Engineer: The target is a cytochrome b5 heme-binding domain-containing protein from Daphnia: MNTSITDIDLSSLKKALTTATLSQQMVSLASNTFRLAASAITRLQQQQQREAELASLAHLPEYSLEQVSWHDQEDDCWIVLNDKVYNVTKLIHNHPGGSEVMMEQAGRDATLAFRSVGHSIDTIEQVDEFLVGILPAKERIYLRPAK

The starting design is a 68-residue minibinder: SLLEDLRRLFYELVPDLPEEYRRELERARTPREIFRLHKRVKREMGLSEEISAEFVRRYYEIMYEYSQ

A model of the two together, with the target as the first chain:
Amino acid sequence: MNTSITDIDLSSLKKALTTATLSQQMVSLASNTFRLAASAITRLQQQQQREAELASLAHLPEYSLEQVSWHDQEDDCWIVLNDKVYNVTKLIHNHPGGSEVMMEQAGRDATLAFRSVGHSIDTIEQVDEFLVGILPAKERIYLRPAK
Amino acid sequence: SLLEDLRRLFYELVPDLPEEYRRELERARTPREIFRLHKRVKREMGLSEEISAEFVRRYYEIMYEYSQ
């Protein structure tokens, strides 16, 4: 008897959850089942997103993290974000508000640093304009297949 | 700890690290200082591209593991 979690009748679930006489155990069981289904759907969606992104990047040259590490000057500045390689030299010159943070990450994988600062670079569409490559498969952390 | 794991990685890949560099590695207080030291060691001791690439790859894997 295998009813898919996505096949659960929403009306029946609502009735179970809105009845004032429902026991804590029944409410807890329904909630846990819903969380498991949502988690599985999220993981599948994330895997599909990673596969689509990798396919869209298949034409780009591969640059190793070691190769990137030597592009660490103001006039030759590369960074890595989410396994993608960006030449941000012109961005530094044209957007002085972000240059100090970017120079701290010059020649490095900046993904963790940028996550901790928020969305300053990730929200700028200009970053995609500077994409020059992708990390080799063995060096990827974020665009790995799920298994 | 993070720094201890990065130092262990450094010694694993460069087992004959001269005393001067060993002292610098033990004094390092941030992952960034260890990364910069590795780049300097690669340049000054002529580490192979294979050793340098393996250090950099594992450096970021360790950083990621500690971020979880």
């Amino acid at each position: 008897m295998n009813t898919s979690i996505t096949d659960i009748d929403l009306s029946s679930l609502k009735k179970a959850l809105t009845t004032a006489t429902l026991s804590q155990q029944m409410v807890s069981l329904a909630s846990n089942t819903f969380r498991l289904a949502a988690s599985a759907i999220t993981r599948l969606q994330q895997q599909q997103q990673r596969e689509a992104e990798l396919a869209s990047l298949a034409h780009l040259p591969e640059y190793s993290l070691e190769q990137v590490s030597w592009h660490d000057q103001e006039d030759d500045c590369w960074i890595v974000l989410n396994d993608k390689v960006y030449n941000v030299t012109k961005l530094i010159h044209n957007h002085p508000g972000g240059s100090e943070v970017m120079m701290e990450q010059a020649g490095r994988d900046a993904t963790l640093a940028f996550r901790s600062v928020g969305h300053s670079i990730d929200t700028i569409e200009q970053v995609d304009e500077f994409l020059v490559g992708i990390l080799p498969a063995k060096e990827r952390i974020y665009l790995r297949p799920a298994k | 700890s993070l720094l201890e794991d990065l130092r262990r990685l450094f010694y694993e890949l460069v087992p004959d690290l001269p005393e001067e560099y060993r002292r610098e590695l033990e004094r390092a207080r941030t992952p960034r200082e260890i990364f910069r030291l590795h780049k300097r060691v690669k340049r000054e001791m002529g580490l192979s591209e294979e050793i340098s690439a393996e250090f950099v790859r594992r450096y970021y894997e360790i950083m990621y593991e500690y971020s979880q």

How does it sit on the target?

Analyst: All structures and binding outcomes here are computed, not measured. The binder uses its third and fourth helices. On helix 3, Arg32 meets the target's Glu104 and Arg108, while Phe35, Lys39 and Lys42 cover the patch around target Ser69 and Trp70. On helix 4, Ser52, Val56 and Tyr60 run from the target's Glu66 and Leu65 to its Arg108 loop. Binder Arg57, Glu61 and Tyr64 face the target stretch from Lys138 to Arg144, and binder Ser67 rests against target Leu112.

Engineer: Should I expect Y60I to boost binding?

Analyst: No, expect a large decline from the starting design. Binder Tyr60 lies against the target's Leu65, Arg108 and Asp109 and hydrogen-bonds to the Asp109 backbone. With isoleucine, no reliable binding arrangement emerges. The shorter side chain presumably cannot span that surface, and it has no hydroxyl for the bond.

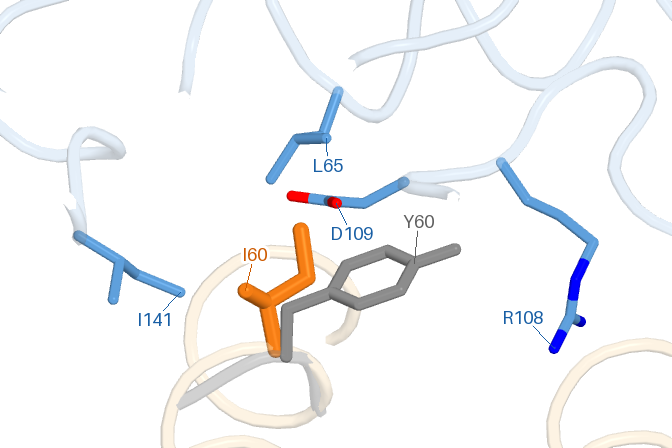
Y60I is laid onto the earlier pose near target Leu65, Arg108 and Asp109, with the old side chain gray, the new one orange and target residues blue. Throughout, dashed lines are the polar contacts of just the one model drawn; the description keeps to bonds found in a majority of the models.

Engineer: What is the expected binding outcome of Y64M?

Analyst: Predicted binding is greatly diminished. Binder Tyr64 rests on Ile141 and Tyr142 in a target loop, and the methionine design cannot be placed with confidence. Methionine is hydrophobic too, so the broad aromatic ring may be what matters.

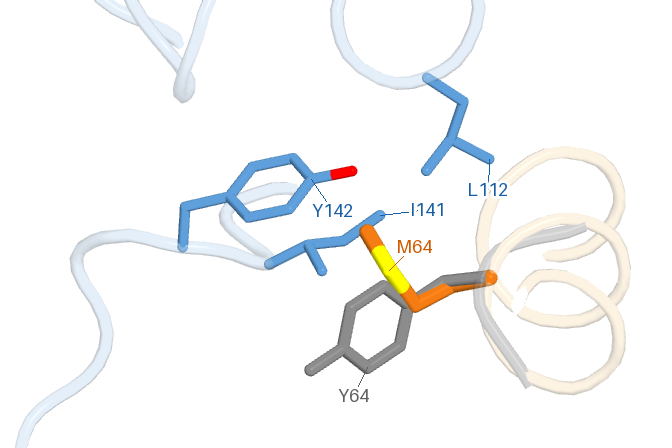
Y64M is overlaid on the earlier pose beside target Leu112, Ile141 and Tyr142.

Engineer: How would binding shift if the binder took on E61P?

Analyst: It is predicted to stay about level. Binder Glu61 forms a salt bridge with target Arg144, whereas proline leans on target Ile141. Elsewhere, binder Phe35 moves from target Ser69 to Arg108, and binder Ala53 reaches target Glu66. Binder Arg32 stops packing against target Glu104, and binder Lys39 loses its hydrogen bond to target Ser69. These gains and losses may cancel. The starting design remains the running best.

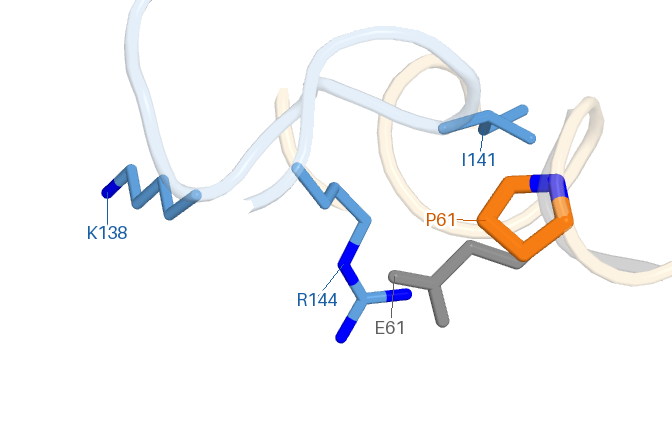
E61P is shown with target Lys138, Ile141 and Arg144.

Engineer: Should I expect K39R to improve binding?

Analyst: No, expect a decline. Binder Lys39 hydrogen-bonds to the target's Ser69 backbone, lies along its Trp70 and forms a salt bridge with its Asp72. Arginine keeps the charge, yet the design's placement becomes uncertain. Its wider tip may fit this spot less well.

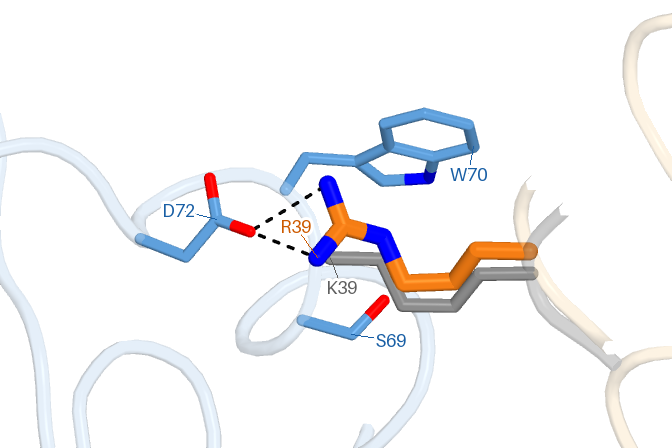
K39R appears beside target Ser69, Trp70 and Asp72.

Engineer: What outcome is expected from Y64I?

Analyst: Probably much poorer binding, by the prediction. No dependable pose remains to show what replaces the tyrosine's contact with target Ile141 and Tyr142. As with methionine, hydrophobicity alone seems insufficient.

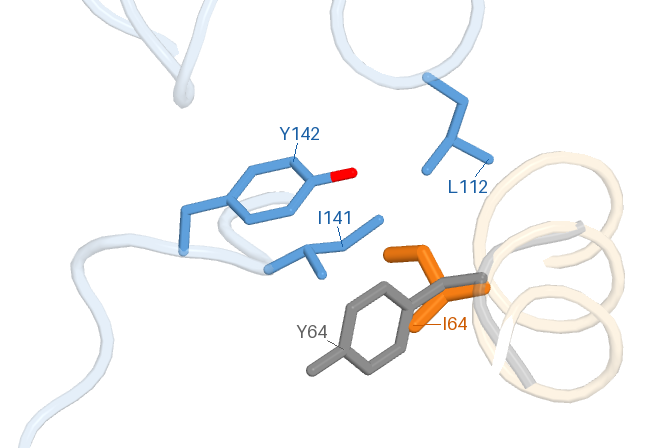
Y64I is superimposed on the earlier pose near target Leu112, Ile141 and Tyr142.

Engineer: How would binding shift with K39Q?

Analyst: Modelled binding weakens, and the binder's position is unclear. Glutamine can hydrogen-bond but cannot form lysine's salt bridge with target Asp72. Since arginine also falls short, the site may need both lysine's charge and its shape.

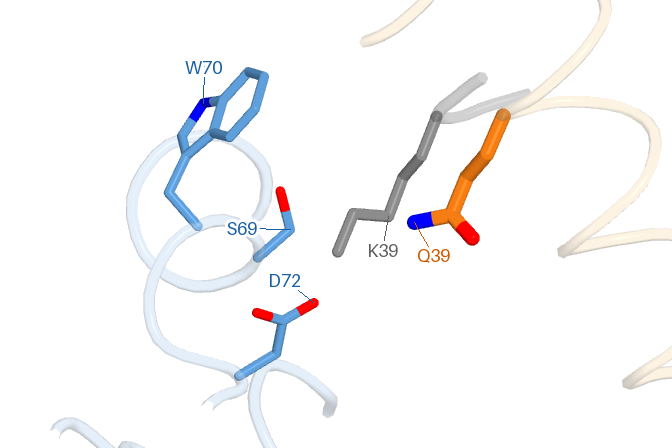
K39Q is drawn with target Ser69, Trp70 and Asp72.

Engineer: Should I expect a boost from S52N?

Analyst: No, expect a steep decline. Binder Ser52 sits against target Glu66 and hydrogen-bonds to it. The asparagine design has no trustworthy pose, perhaps because the larger amide crowds a close approach between the two helices.

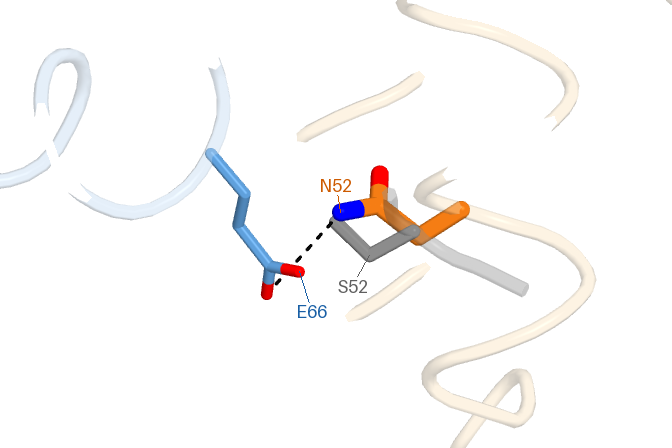
S52N is shown next to target Glu66.

Engineer: What is the expected binding outcome of R57L?

Analyst: Diminished binding is expected. Binder Arg57 lies along target Lys138 and Glu139, and with leucine the docking is uncertain. A long side chain with a polar tip plausibly suits that charged surface better than a shorter, oily one.

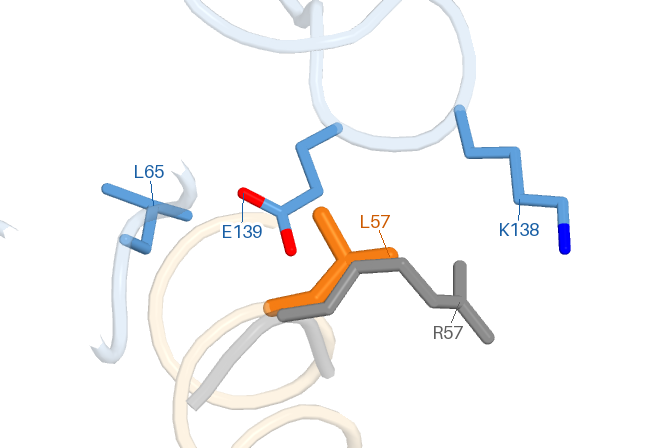
R57L appears with target Leu65, Lys138 and Glu139.

Engineer: How would binding change if the binder took on S67G?

Analyst: It would likely weaken, according to the prediction. Ser67, near the end of binder helix 4, touches target Leu112, and the glycine design has no well-defined placement. Removing the side chain may cost that contact or loosen the helix end.

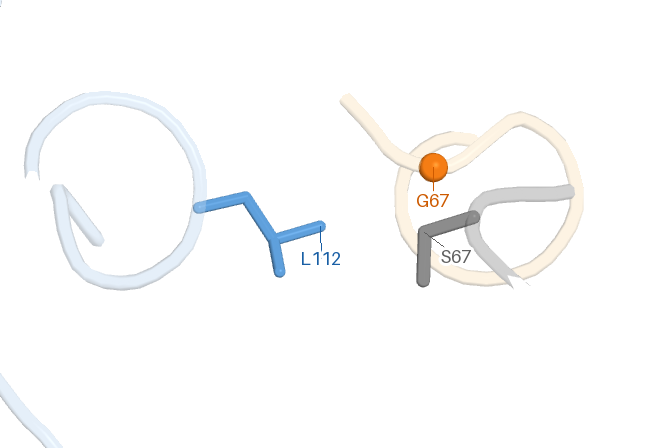
S67G is drawn beside target Leu112.

Engineer: Should I expect V56I to boost binding?

Analyst: Yes, a boost is predicted. Like valine, binder Ile56 nestles against target Leu65 and Glu66, and its extra carbon may fill the space better. Binder Phe35 also gains contact with target Arg108, and binder Tyr59 hydrogen-bonds to that arginine, while binder Lys39 comes away from target Trp70. This design becomes the running best, so V56I is carried forward.

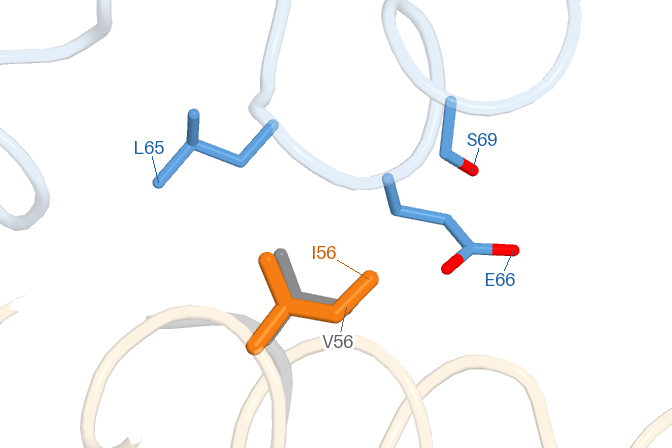
V56I is shown with target Leu65, Glu66 and Ser69.

Engineer: What is the expected outcome of adding F35V?

Analyst: Predicted binding falls far below the running best. There, Phe35 on binder helix 3 rests against target Arg108, and aromatic rings generally pair well with arginine. Valine is short and has no ring, which may explain why no convincing pose appears.

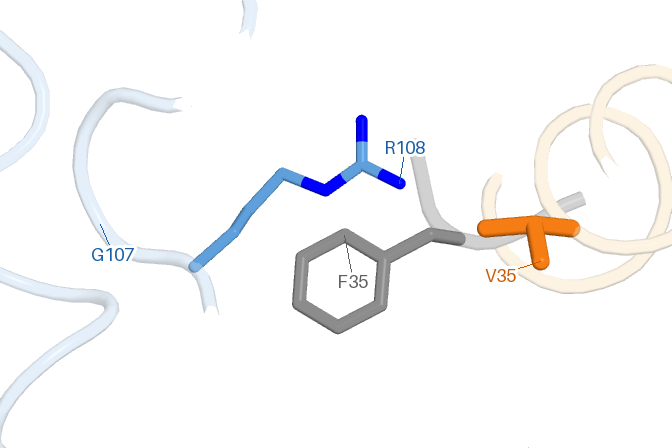
F35V appears near target Gly107 and Arg108.

Engineer: How would binding shift with F35L?

Analyst: It is expected to weaken sharply. Leucine only grazes target Arg108, where phenylalanine sits firmly, and binder Tyr59 loses its hydrogen bond to that residue. Together with valine, this suggests the position needs the ring's reach or flat face.

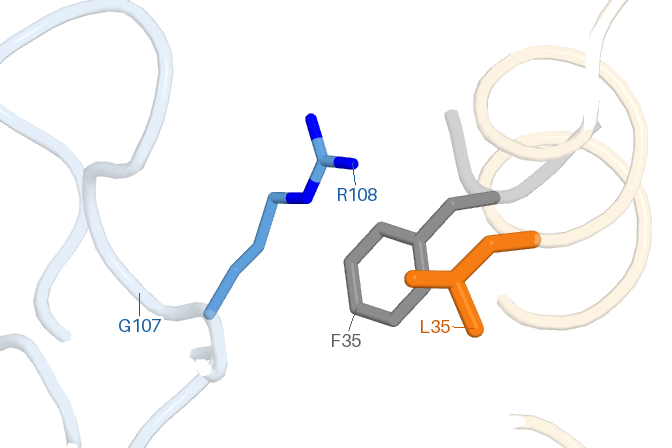
F35L is drawn with target Gly107 and Arg108.

Engineer: Should I expect M63E to strengthen binding?

Analyst: Yes, expect a gain. Met63 on binder helix 4 merely brushes target Leu112, while glutamate settles against it. No salt bridge appears, so the contacts do not explain why a charged residue would help. The running best is now V56I/M63E.

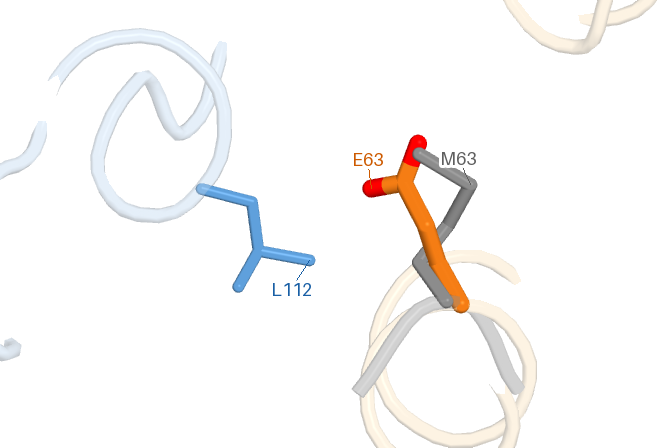
M63E is shown beside target Leu112.

Engineer: What is the expected binding outcome of A53R?

Analyst: Improved binding is predicted. Binder Ala53 hardly reaches target Glu66, but arginine lies against the target's Ser64 and Glu66 and forms a salt bridge with its Glu139. Length and positive charge seem to suit this acidic patch. Binder Lys39 also gains packing against target Ser69, and binder Ser52 trades its hydrogen bond to target Glu66 for simple contact. The running best becomes A53R/V56I/M63E.

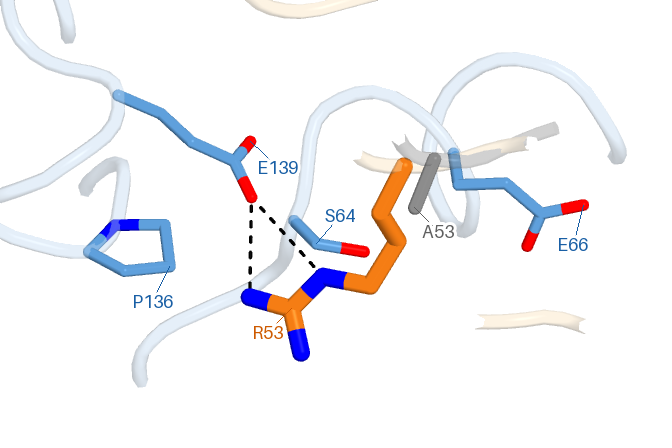
A53R appears among target Ser64, Glu66, Pro136 and Glu139.

Engineer: How would binding shift if the binder took on E54M?

Analyst: Computed binding weakens. Binder Glu54 only skims target Lys138, and methionine makes no lasting target contact. Binder Lys39 regains target Trp70, but binder Glu61 loses its salt bridge with target Arg144. That loss, or the removal of a negative charge near Lys138, may be responsible.

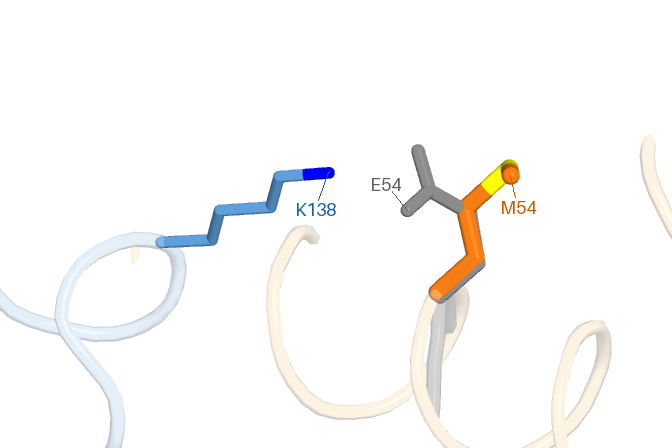
E54M is drawn near target Lys138.

Engineer: Should I expect a boost from Y64D?

Analyst: No, expect a large decline. Aspartate puts a short, charged group where the binder's ring covers target Ile141 and Tyr142, and the pose becomes unreliable. Methionine and isoleucine also fare badly, so loss of the tyrosine is the likelier common cause.

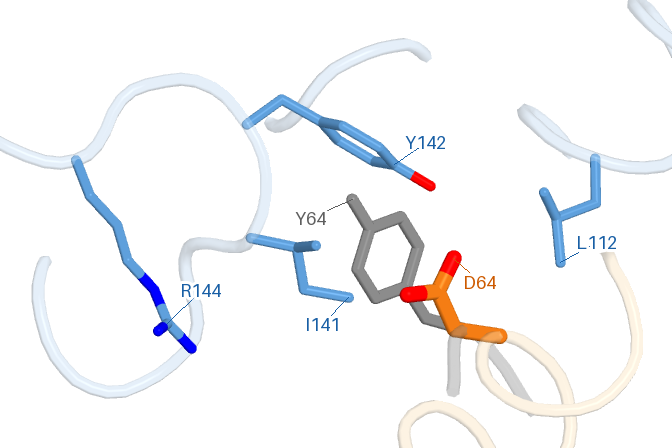
Y64D is shown with target Leu112, Ile141, Tyr142 and Arg144.

Engineer: What outcome is expected from E63M?

Analyst: Predicted binding is about unchanged. The restored methionine again has only a glancing contact with target Leu112. Binder Lys39 picks up target Trp70, while binder Ser52 loses contact with target Glu66. Glutamate's earlier advantage is not evident with Arg53 present, so it may depend on context or be less solid than it seemed. The running best keeps Glu63.

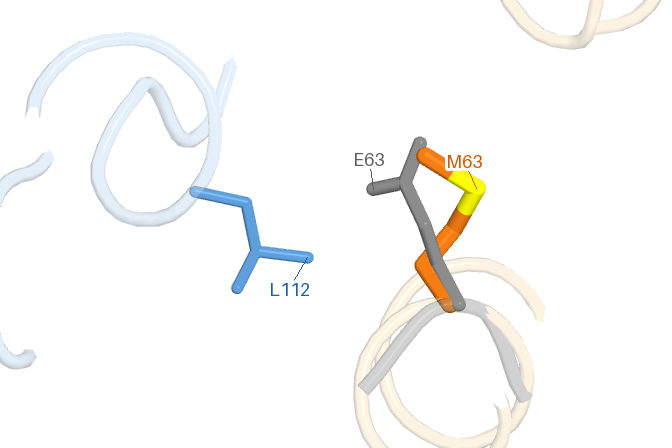
E63M appears next to target Leu112.

Engineer: Which design is best overall?

Analyst: A53R/V56I/M63E, which has a confidently modelled interface and is predicted to bind far better than the start. Its sequence is: SLLEDLRRLFYELVPDLPEEYRRELERARTPREIFRLHKRVKREMGLSEEISREFIRRYYEIEYEYSQ

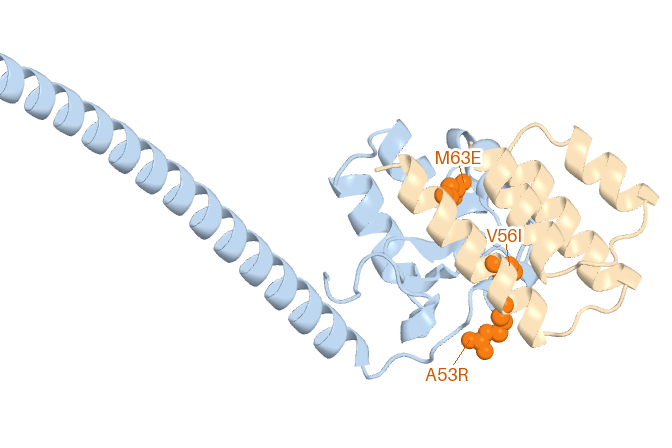
The whole final complex shows the target in pale blue and the binder in pale orange, with the A53R/V56I/M63E side chains as orange spheres.

Engineer: What does this target want from a binder?

Analyst: The predictions favor aromatic rings against the target's loops: binder Phe35 on target Arg108, binder Tyr60 reaching from target Leu65 to the Asp109 backbone, and binder Tyr64 over target Ile141 and Tyr142. Every non-aromatic replacement tried at these positions carries a large predicted cost, though other aromatics are untested.

Around the target's Leu65 and Glu66, they favor a small serine at binder position 52, isoleucine over valine at 56, and an arginine at 53 long enough to reach target Glu139. They also prefer the binder's Lys39 beside target Asp72, its Glu54 and Arg57 near target Lys138, and its Ser67 against target Leu112. Binder positions 61 and 63 look more tolerant, with proline about matching glutamate at 61 in the starting design and methionine about matching it at 63 in the final one.

Beyond preserving the rings, the predictions argue against asparagine at binder position 52, arginine or glutamine at 39, methionine at 54, leucine at 57 and glycine at 67. Keeping a residue's charge or hydrophobicity is often not enough here, because the target appears to want a particular shape as well.